# Nanobody design against a Caldilineaceae acyl-CoA thioesterase

The site on this acyl-CoA thioesterase, from an unclassified member of the Caldilineaceae, is a stretch of β-strands and adjoining loops where acidic, basic and nonpolar side chains lie close together. A binder has to cover the nonpolar parts while finding partners for any charges it shields from water. All structures and binding effects described here are computed, and none has been measured.

Target sequence: MARNAQIDVAVQFSETDLMGVAHHAAWVTWLEMGRLALIDGSGLPYTEIARTHHLSVVSVSLRIRRPLVFGDVARITTVLDNVGSRKVCFAYELHHKHSGVLVGTGATEHVCVDLEGRSSRLPDRVVAALRHEPAQPR

Starting nanobody (VHH) sequence: QVQLVESGGGLVQPGGSLRLSCAASGFTFSSYSMNWYRQVPGQGLEWVTSISVVGEEYYADSVKGRFTVSRDNPKSTVSLQMNSLKPEDTGVYYCMAVKVGADFEDHWGQGTQVTVSS

The predicted pose of the binder on its target:
Amino acid sequence: MARNAQIDVAVQFSETDLMGVAHHAAWVTWLEMGRLALIDGSGLPYTEIARTHHLSVVSVSLRIRRPLVFGDVARITTVLDNVGSRKVCFAYELHHKHSGVLVGTGATEHVCVDLEGRSSRLPDRVVAALRHEPAQPR
Amino acid sequence: QVQLVESGGGLVQPGGSLRLSCAASGFTFSSYSMNWYRQVPGQGLEWVTSISVVGEEYYADSVKGRFTVSRDNPKSTVSLQMNSLKPEDTGVYYCMAVKVGADFEDHWGQGTQVTVSS
């Protein structure tokens, strides 16, 4: 099973428009929260990676299937889709937590850069952490 | 070419059980979230259950505790075990696949009839 993480995000009042519906920009922030949870759960937190490298976003893709409103909770499952020598891709699946309904899907693509913004290979420790499958409980 | 084929529908008495299967081909099954919907007479199309790419199961309130969804990625199948069936469960059951990622096209099967009747 590919490395994954699951988080719950409560829709904040500040994330909604005049109709009480979460703005699509909030969804993009939720994707970020999801991939950070996956990366941090690998045992190599993003703050540690960021001392030498960044994963620069080169694309964001989002399909909103149902709106979410203030008071809703989104359950976000983030999956490592691909890890290349210079590129990392994540895939996202979002459910309304209490009803279980699929509310959206997404993807993000990232290139590895050094602190000066130049294209770089992913450090071996990053690739190893992202590809290492979690231990299964007995 | 994506193809989804449901099977296992039929006539069953109230309180009975039925197992639906959906065989998938033409895509990388493990990258898809799999879903069951039903067309219930007088109620339109209704979401029943989902099983995520990581195997997490989601159920509509009307079927929780009675229905169990499962997937077998090596066999490219999703199954729906339906227990304690009620007349209200009568309908045409559809399998639907959604790729997790950048694809935005839903893939639907042709449906299988489930009838719960004395």

Numbering runs sequentially along each chain and follows no antibody scheme. Each candidate makes its swaps in the working design, which is the best binder so far.

## CDR3 and the CDR2 tyrosines

The first candidate carries V98→W in CDR3, and one would expect it to bind far more weakly than the starting design. The valine rests against the target's L102, whereas the tryptophan variant cannot be placed reliably on the target. A compact aliphatic side chain suits a leucine partner, and the much larger indole probably lacks room.

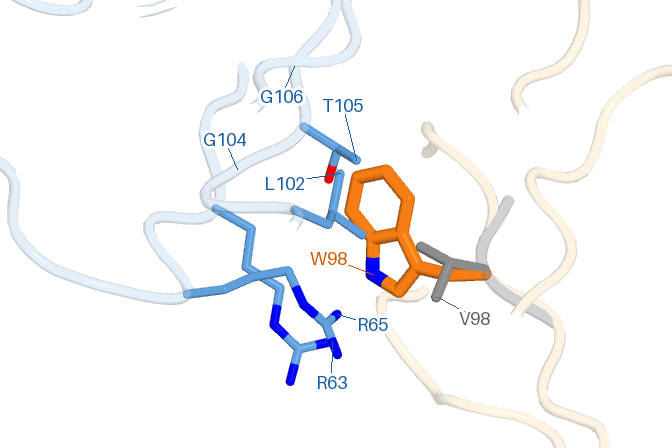
V98→W, laid onto the earlier design's pose, with the old side chain gray, the new one orange and target residues including R63, R65 and L102 blue. In every panel, a dashed line is a polar contact in that particular model; the text goes by what most predictions agree on, which may be fewer bonds.

With F104→T in CDR3, the predicted grip neither tightens nor loosens appreciably. Threonine gives up the ring's packing against the target's L62 and R63 but keeps the backbone hydrogen bond to R63. The ring therefore seems to add little here, though without a gain the working design keeps F104.

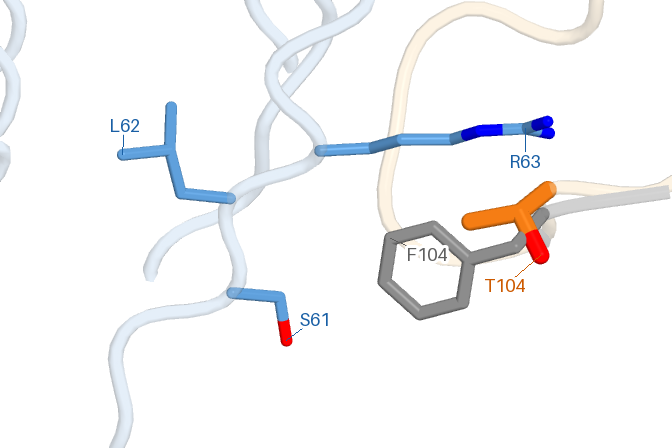
F104→T beside target residues S61, L62 and R63.

For Y58→W together with Y59→G in CDR2, the computed binding outlook is strongly negative. The binder's Y58 lies against the target's H95 and G100, and its Y59 grazes the target's S99. After the swaps, no dependable binding mode emerges. The larger ring may fit poorly, or glycine may loosen the backbone that supports it, but the effects cannot be separated.

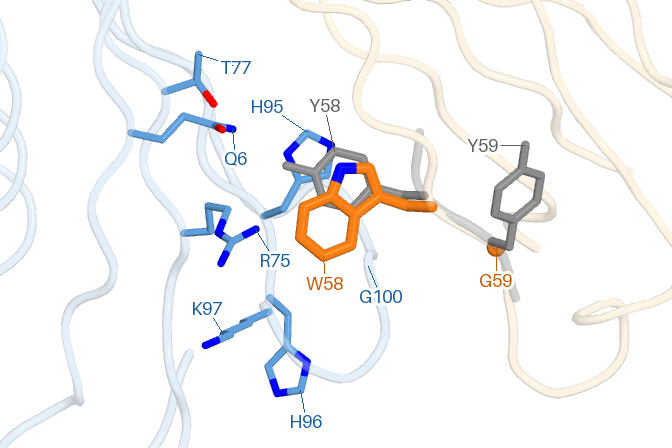
Y58→W and Y59→G, with target residues including R75, H95 and G100.

## Around the target's E93 and along CDR3

Should the binder carry S33→D in CDR1, its affinity is predicted to fall steeply. Serine hydrogen-bonds to the target's E93, and with aspartate the placement of the binder becomes uncertain. The likely cause is that a hydroxyl donor gives way to a carboxylate, setting like charges side by side.

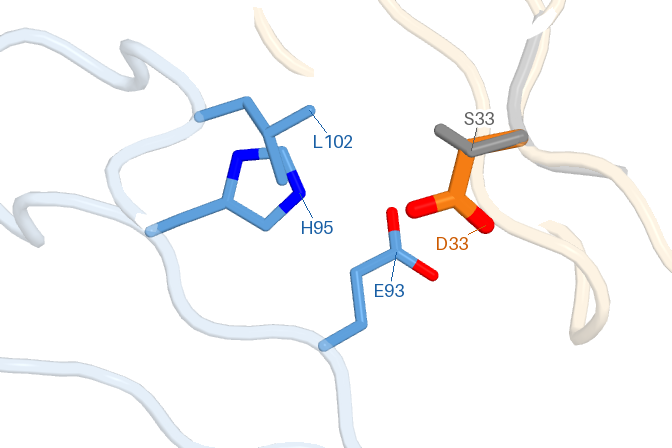
S33→D, laid onto the earlier design's pose, near target residues E93, H95 and L102.

One would expect the A102→Y candidate to bind about as tightly as the working design. This CDR3 alanine only brushes the target's S61 and A107, while tyrosine settles against A107. The added packing brings no clear benefit, which suggests a peripheral position with room to spare.

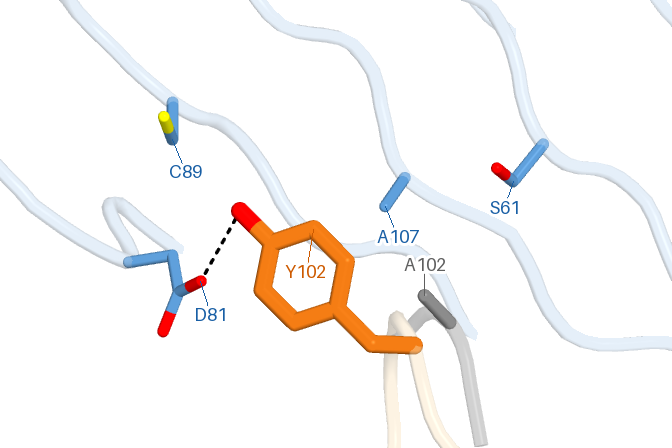
A102→Y with target residues S61, D81, C89 and A107.

The modelled grip loosens with S52→T in CDR2. Serine makes only glancing contact with the target's E93, yet the threonine variant has no well-defined position on the target. That faint contact does not explain the loss, though a β-branched side chain may crowd its neighbours or shift the loop.

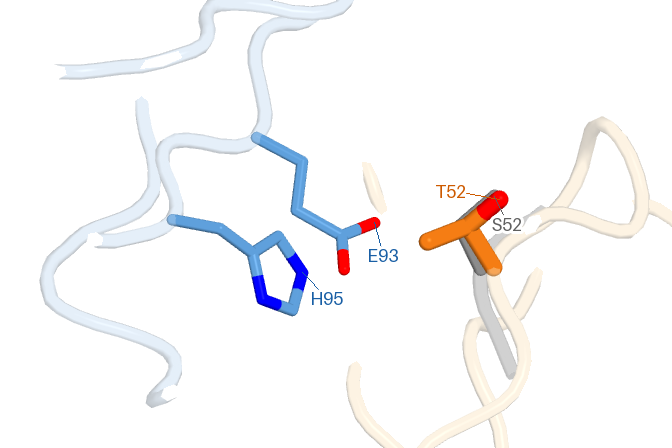
S52→T near target residues E93 and H95.

Pairing S52→N in CDR2 with V98→Q in CDR3 gives a sharply negative predicted outlook. The original residues skim the target's E93 and pack against its L102, respectively, and the variant yields no trustworthy complex. A polar amide is plausibly a poor partner for leucine, but both positions have already proved sensitive and either swap could be responsible.

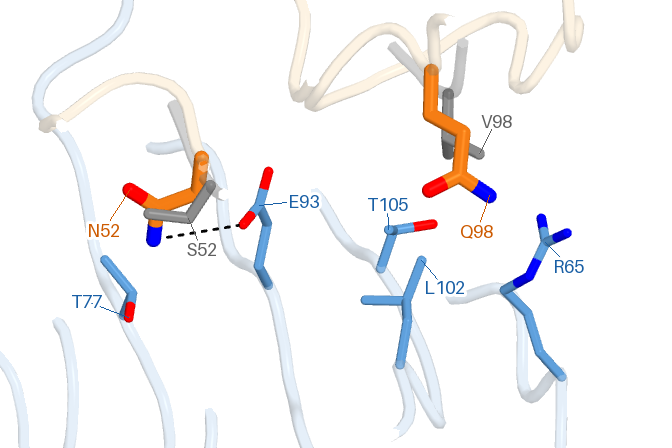
S52→N and V98→Q, with target residues including E93 and L102.

If CDR3 carries D106→N, the computed affinity drops a long way. Aspartate forms salt bridges with the target's R63 and R65, and the asparagine variant finds no convincing way to sit on the site. Because the side chains are almost the same size, the negative charge is probably what matters. The starting sequence remains the working design.

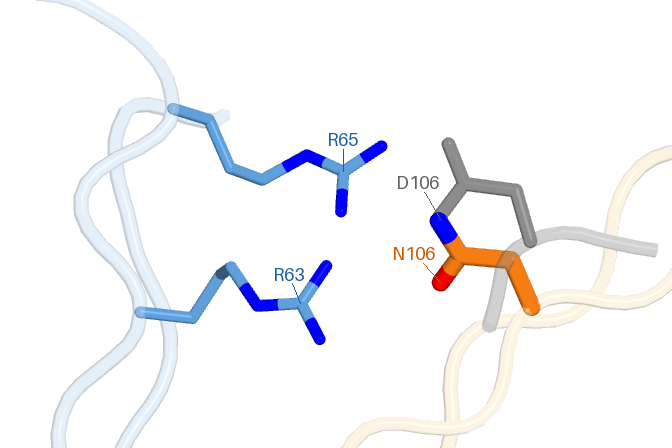
D106→N with target residues R63 and R65.

The K99→A candidate, also altered in CDR3, is expected to bind more tightly. Lysine and alanine alike make only marginal contact with the target's T105, so the contacts offer no explanation. Removing a flexible, positive side chain from a loop that binds near target arginines may help. K99→A enters the working design.

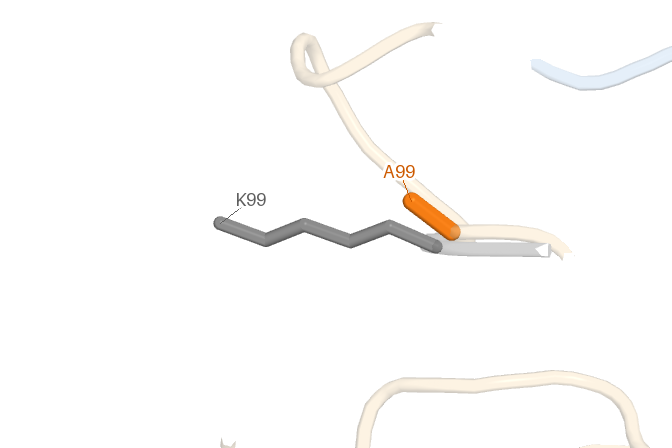
K99→A, with no target residue close enough to be drawn.

## CDR2, binder position 33 and the middle of CDR3

With V53→S in CDR2, the predicted hold on the target weakens. Serine keeps valine's backbone hydrogen bond to the target's E93 and adds a side-chain bond to the same residue. The new bond may not repay the cost of stripping water from the polar groups, or valine may support the loop better. V53 stays.

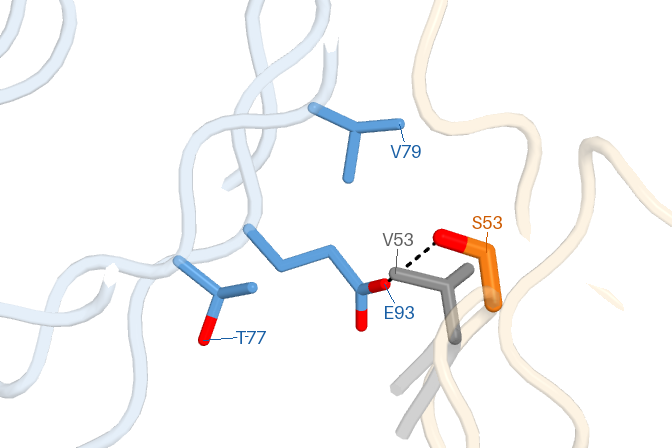
V53→S with target residues T77, V79 and E93.

The modelled binding outlook for E57→P in CDR2 is positive. Neither residue keeps a steady contact with the target, so the benefit is presumably indirect. Proline could stiffen the backbone between the binder's Y58 and its E56, which hydrogen-bonds to the target's Q6 and forms a salt bridge with the target's R75. Losing a negative charge could also contribute. The swap joins K99→A in the working design.

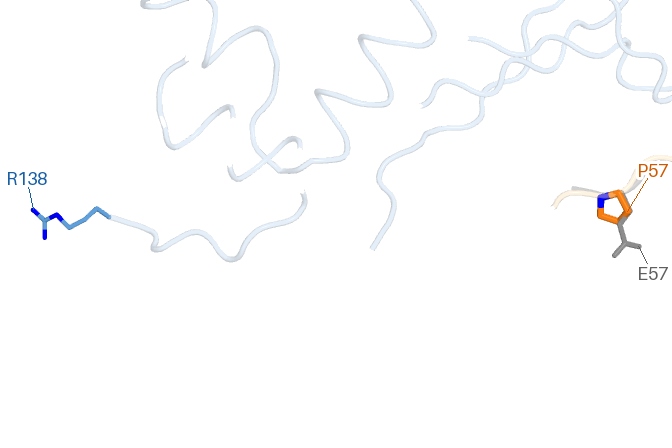
E57→P with target residue R138.

Should CDR1 carry S33→P, affinity is expected to fall sharply. Proline presses against the target's E93 but cannot donate the hydrogen bond that serine does. CDR3 contacts change as well. The binder's A99 gains packing against the target's R63 and a backbone hydrogen bond to its T105. Meanwhile, binder V98 parts from target R65, and binder V100 from target A91 and Y92. The new contacts apparently fail to make up for those lost.

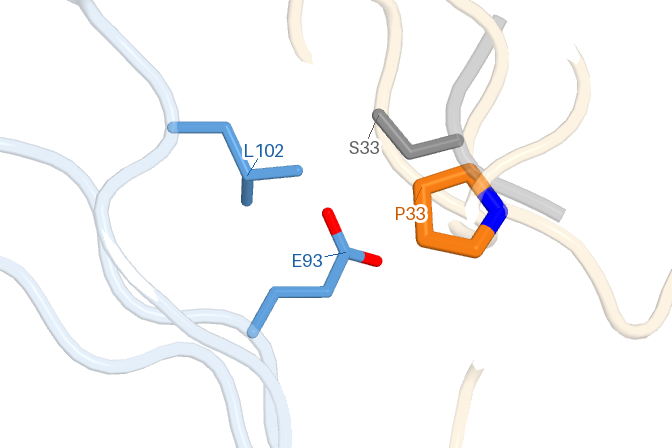
S33→P beside target residues E93 and L102.

One would expect A102→R in CDR3 to leave binding about where it is. Like alanine, arginine hardly engages the target's S61 and A107. Together with the tyrosine result, this suggests that larger side chains have space here but little to gain. Alanine is kept.

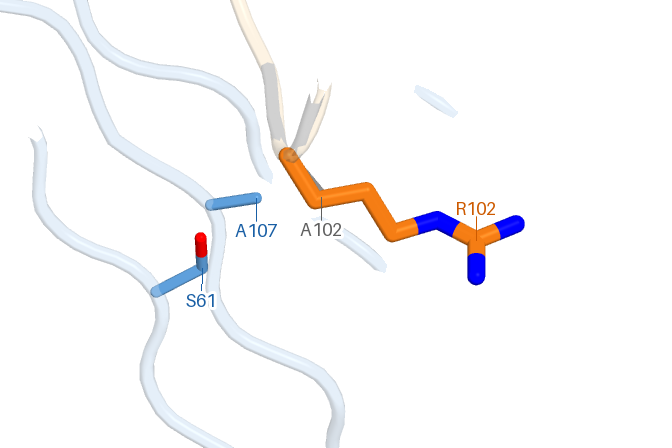
A102→R near target residues S61 and A107.

The computed grip slackens with S33→T in CDR1. Threonine preserves the hydrogen bond to the target's E93, so the contacts alone do not account for the decline, and its extra methyl may simply fit poorly. The loss is milder than with aspartate or proline, consistent with a position that needs a hydroxyl on the smallest possible side chain.

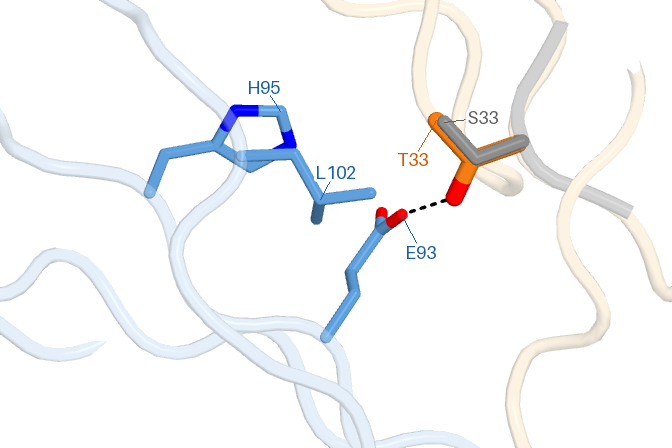
S33→T with target residues E93, H95 and L102.

For S50→W in CDR2, the predicted outlook is very poor. Serine just reaches the target's H95, and with tryptophan no reliable bound arrangement appears. A light contact need not mean an empty pocket, and the indole probably demands more space than this spot offers.

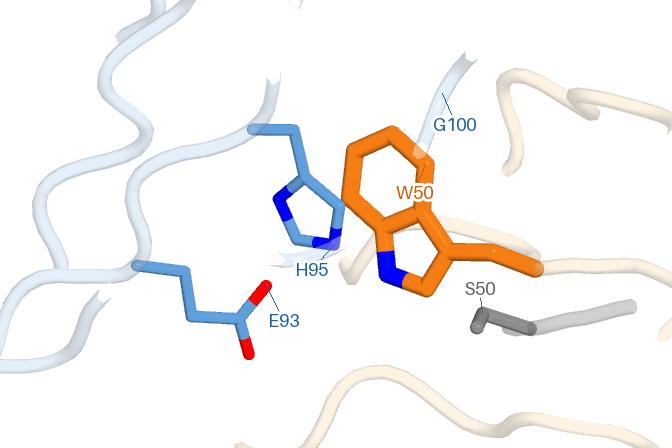
S50→W with target residues E93, H95 and G100.

## The target's D81 and the S61–R63 strand

Should the binder carry both S31→K in CDR1 and D103→R in CDR3, its affinity is predicted to rise. Neither original residue has a lasting contact with the target. The new lysine forms a salt bridge with the target's D81, the new arginine finds no steady partner, and the binder's F104 loses its backbone hydrogen bond to the target's R63. The salt bridge is a plausible source of the gain, but neither swap is tested alone. Both pass into the working design.

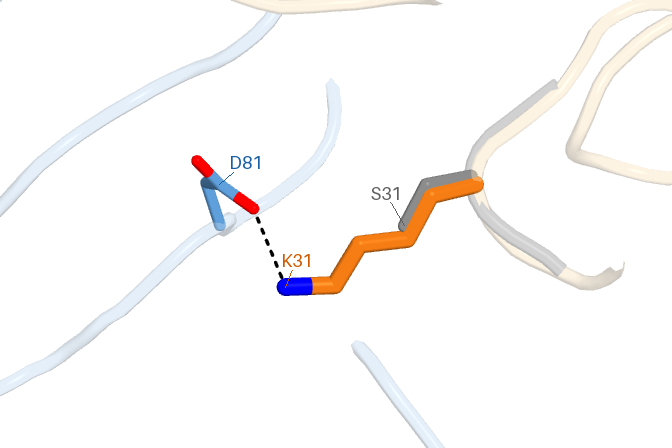
S31→K with target residue D81.

With F104→Y and E105→T in CDR3, one would expect weaker binding than from the working design. Phenylalanine here lies against the target's S61, L62 and R63. Tyrosine keeps the packing with S61 and R63, hydrogen-bonds to S61 and restores the backbone bond to R63, but leaves L62. At binder position 105, either residue only grazes the target's R63. Since F104→T earlier gave up the target's L62 at no clear cost, that loss is an incomplete explanation. Removing an acid near an arginine may matter, but neither swap can be singled out, and neither is kept.

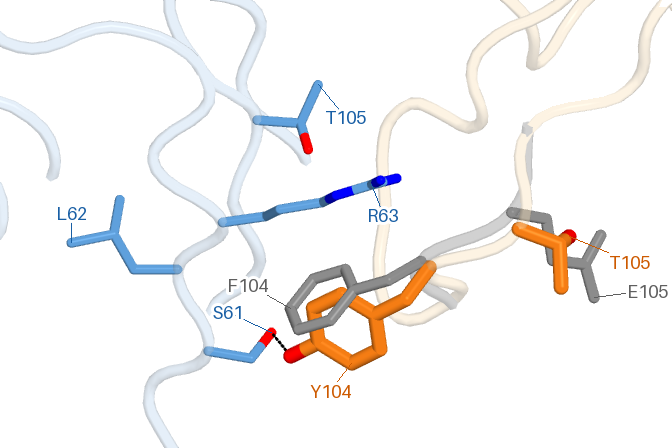
F104→Y and E105→T with target residues S61, L62, R63 and T105.

## The whole interface

The best design overall carries S31→K, E57→P, K99→A and D103→R. It is predicted to bind far better than the start, and its interface is modelled with confidence.

Final sequence: QVQLVESGGGLVQPGGSLRLSCAASGFTFSKYSMNWYRQVPGQGLEWVTSISVVGEPYYADSVKGRFTVSRDNPKSTVSLQMNSLKPEDTGVYYCMAVAVGARFEDHWGQGTQVTVSS

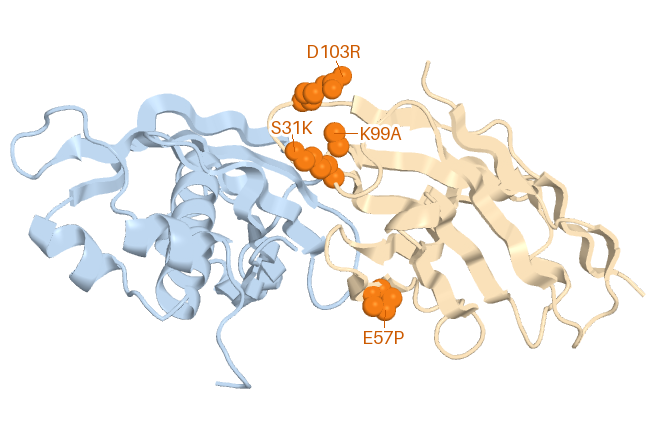
The final complex, with the target pale blue, the binder pale orange and the side chains that differ from the start shown as orange spheres.

The predictions favor a binder that answers the target's charges precisely, with serine at binder position 33 for the target's E93 and aspartate at 106 for its R63 and R65. They also favor lysine at 31 facing the target's D81, at least when arginine at 103 accompanies it. The binder's E56 pairs with the target's R75, though no candidate tests it.

For packing, the favored residues are a compact valine at binder position 98 against the target's L102, and tyrosine at 58 against its R75, H95 and G100, the latter changed only alongside position 59. Untested packing comes from binder W47 on target G100 and V101, binder V54 on target N4 and T77, and binder V100 on target A91, Y92 and E93. Alanine at binder position 99 and proline at 57 are preferred despite little or no contact, while 102 tolerates tyrosine or arginine and 104 tolerates threonine.

The predictions argue against bulky rings at binder positions 50 and 98, an acid or proline at 33, threonine at 33 or 52, serine in place of V53, and loss of the charge at 106. On this surface, an added contact or hydrogen bond is not enough by itself to improve predicted binding.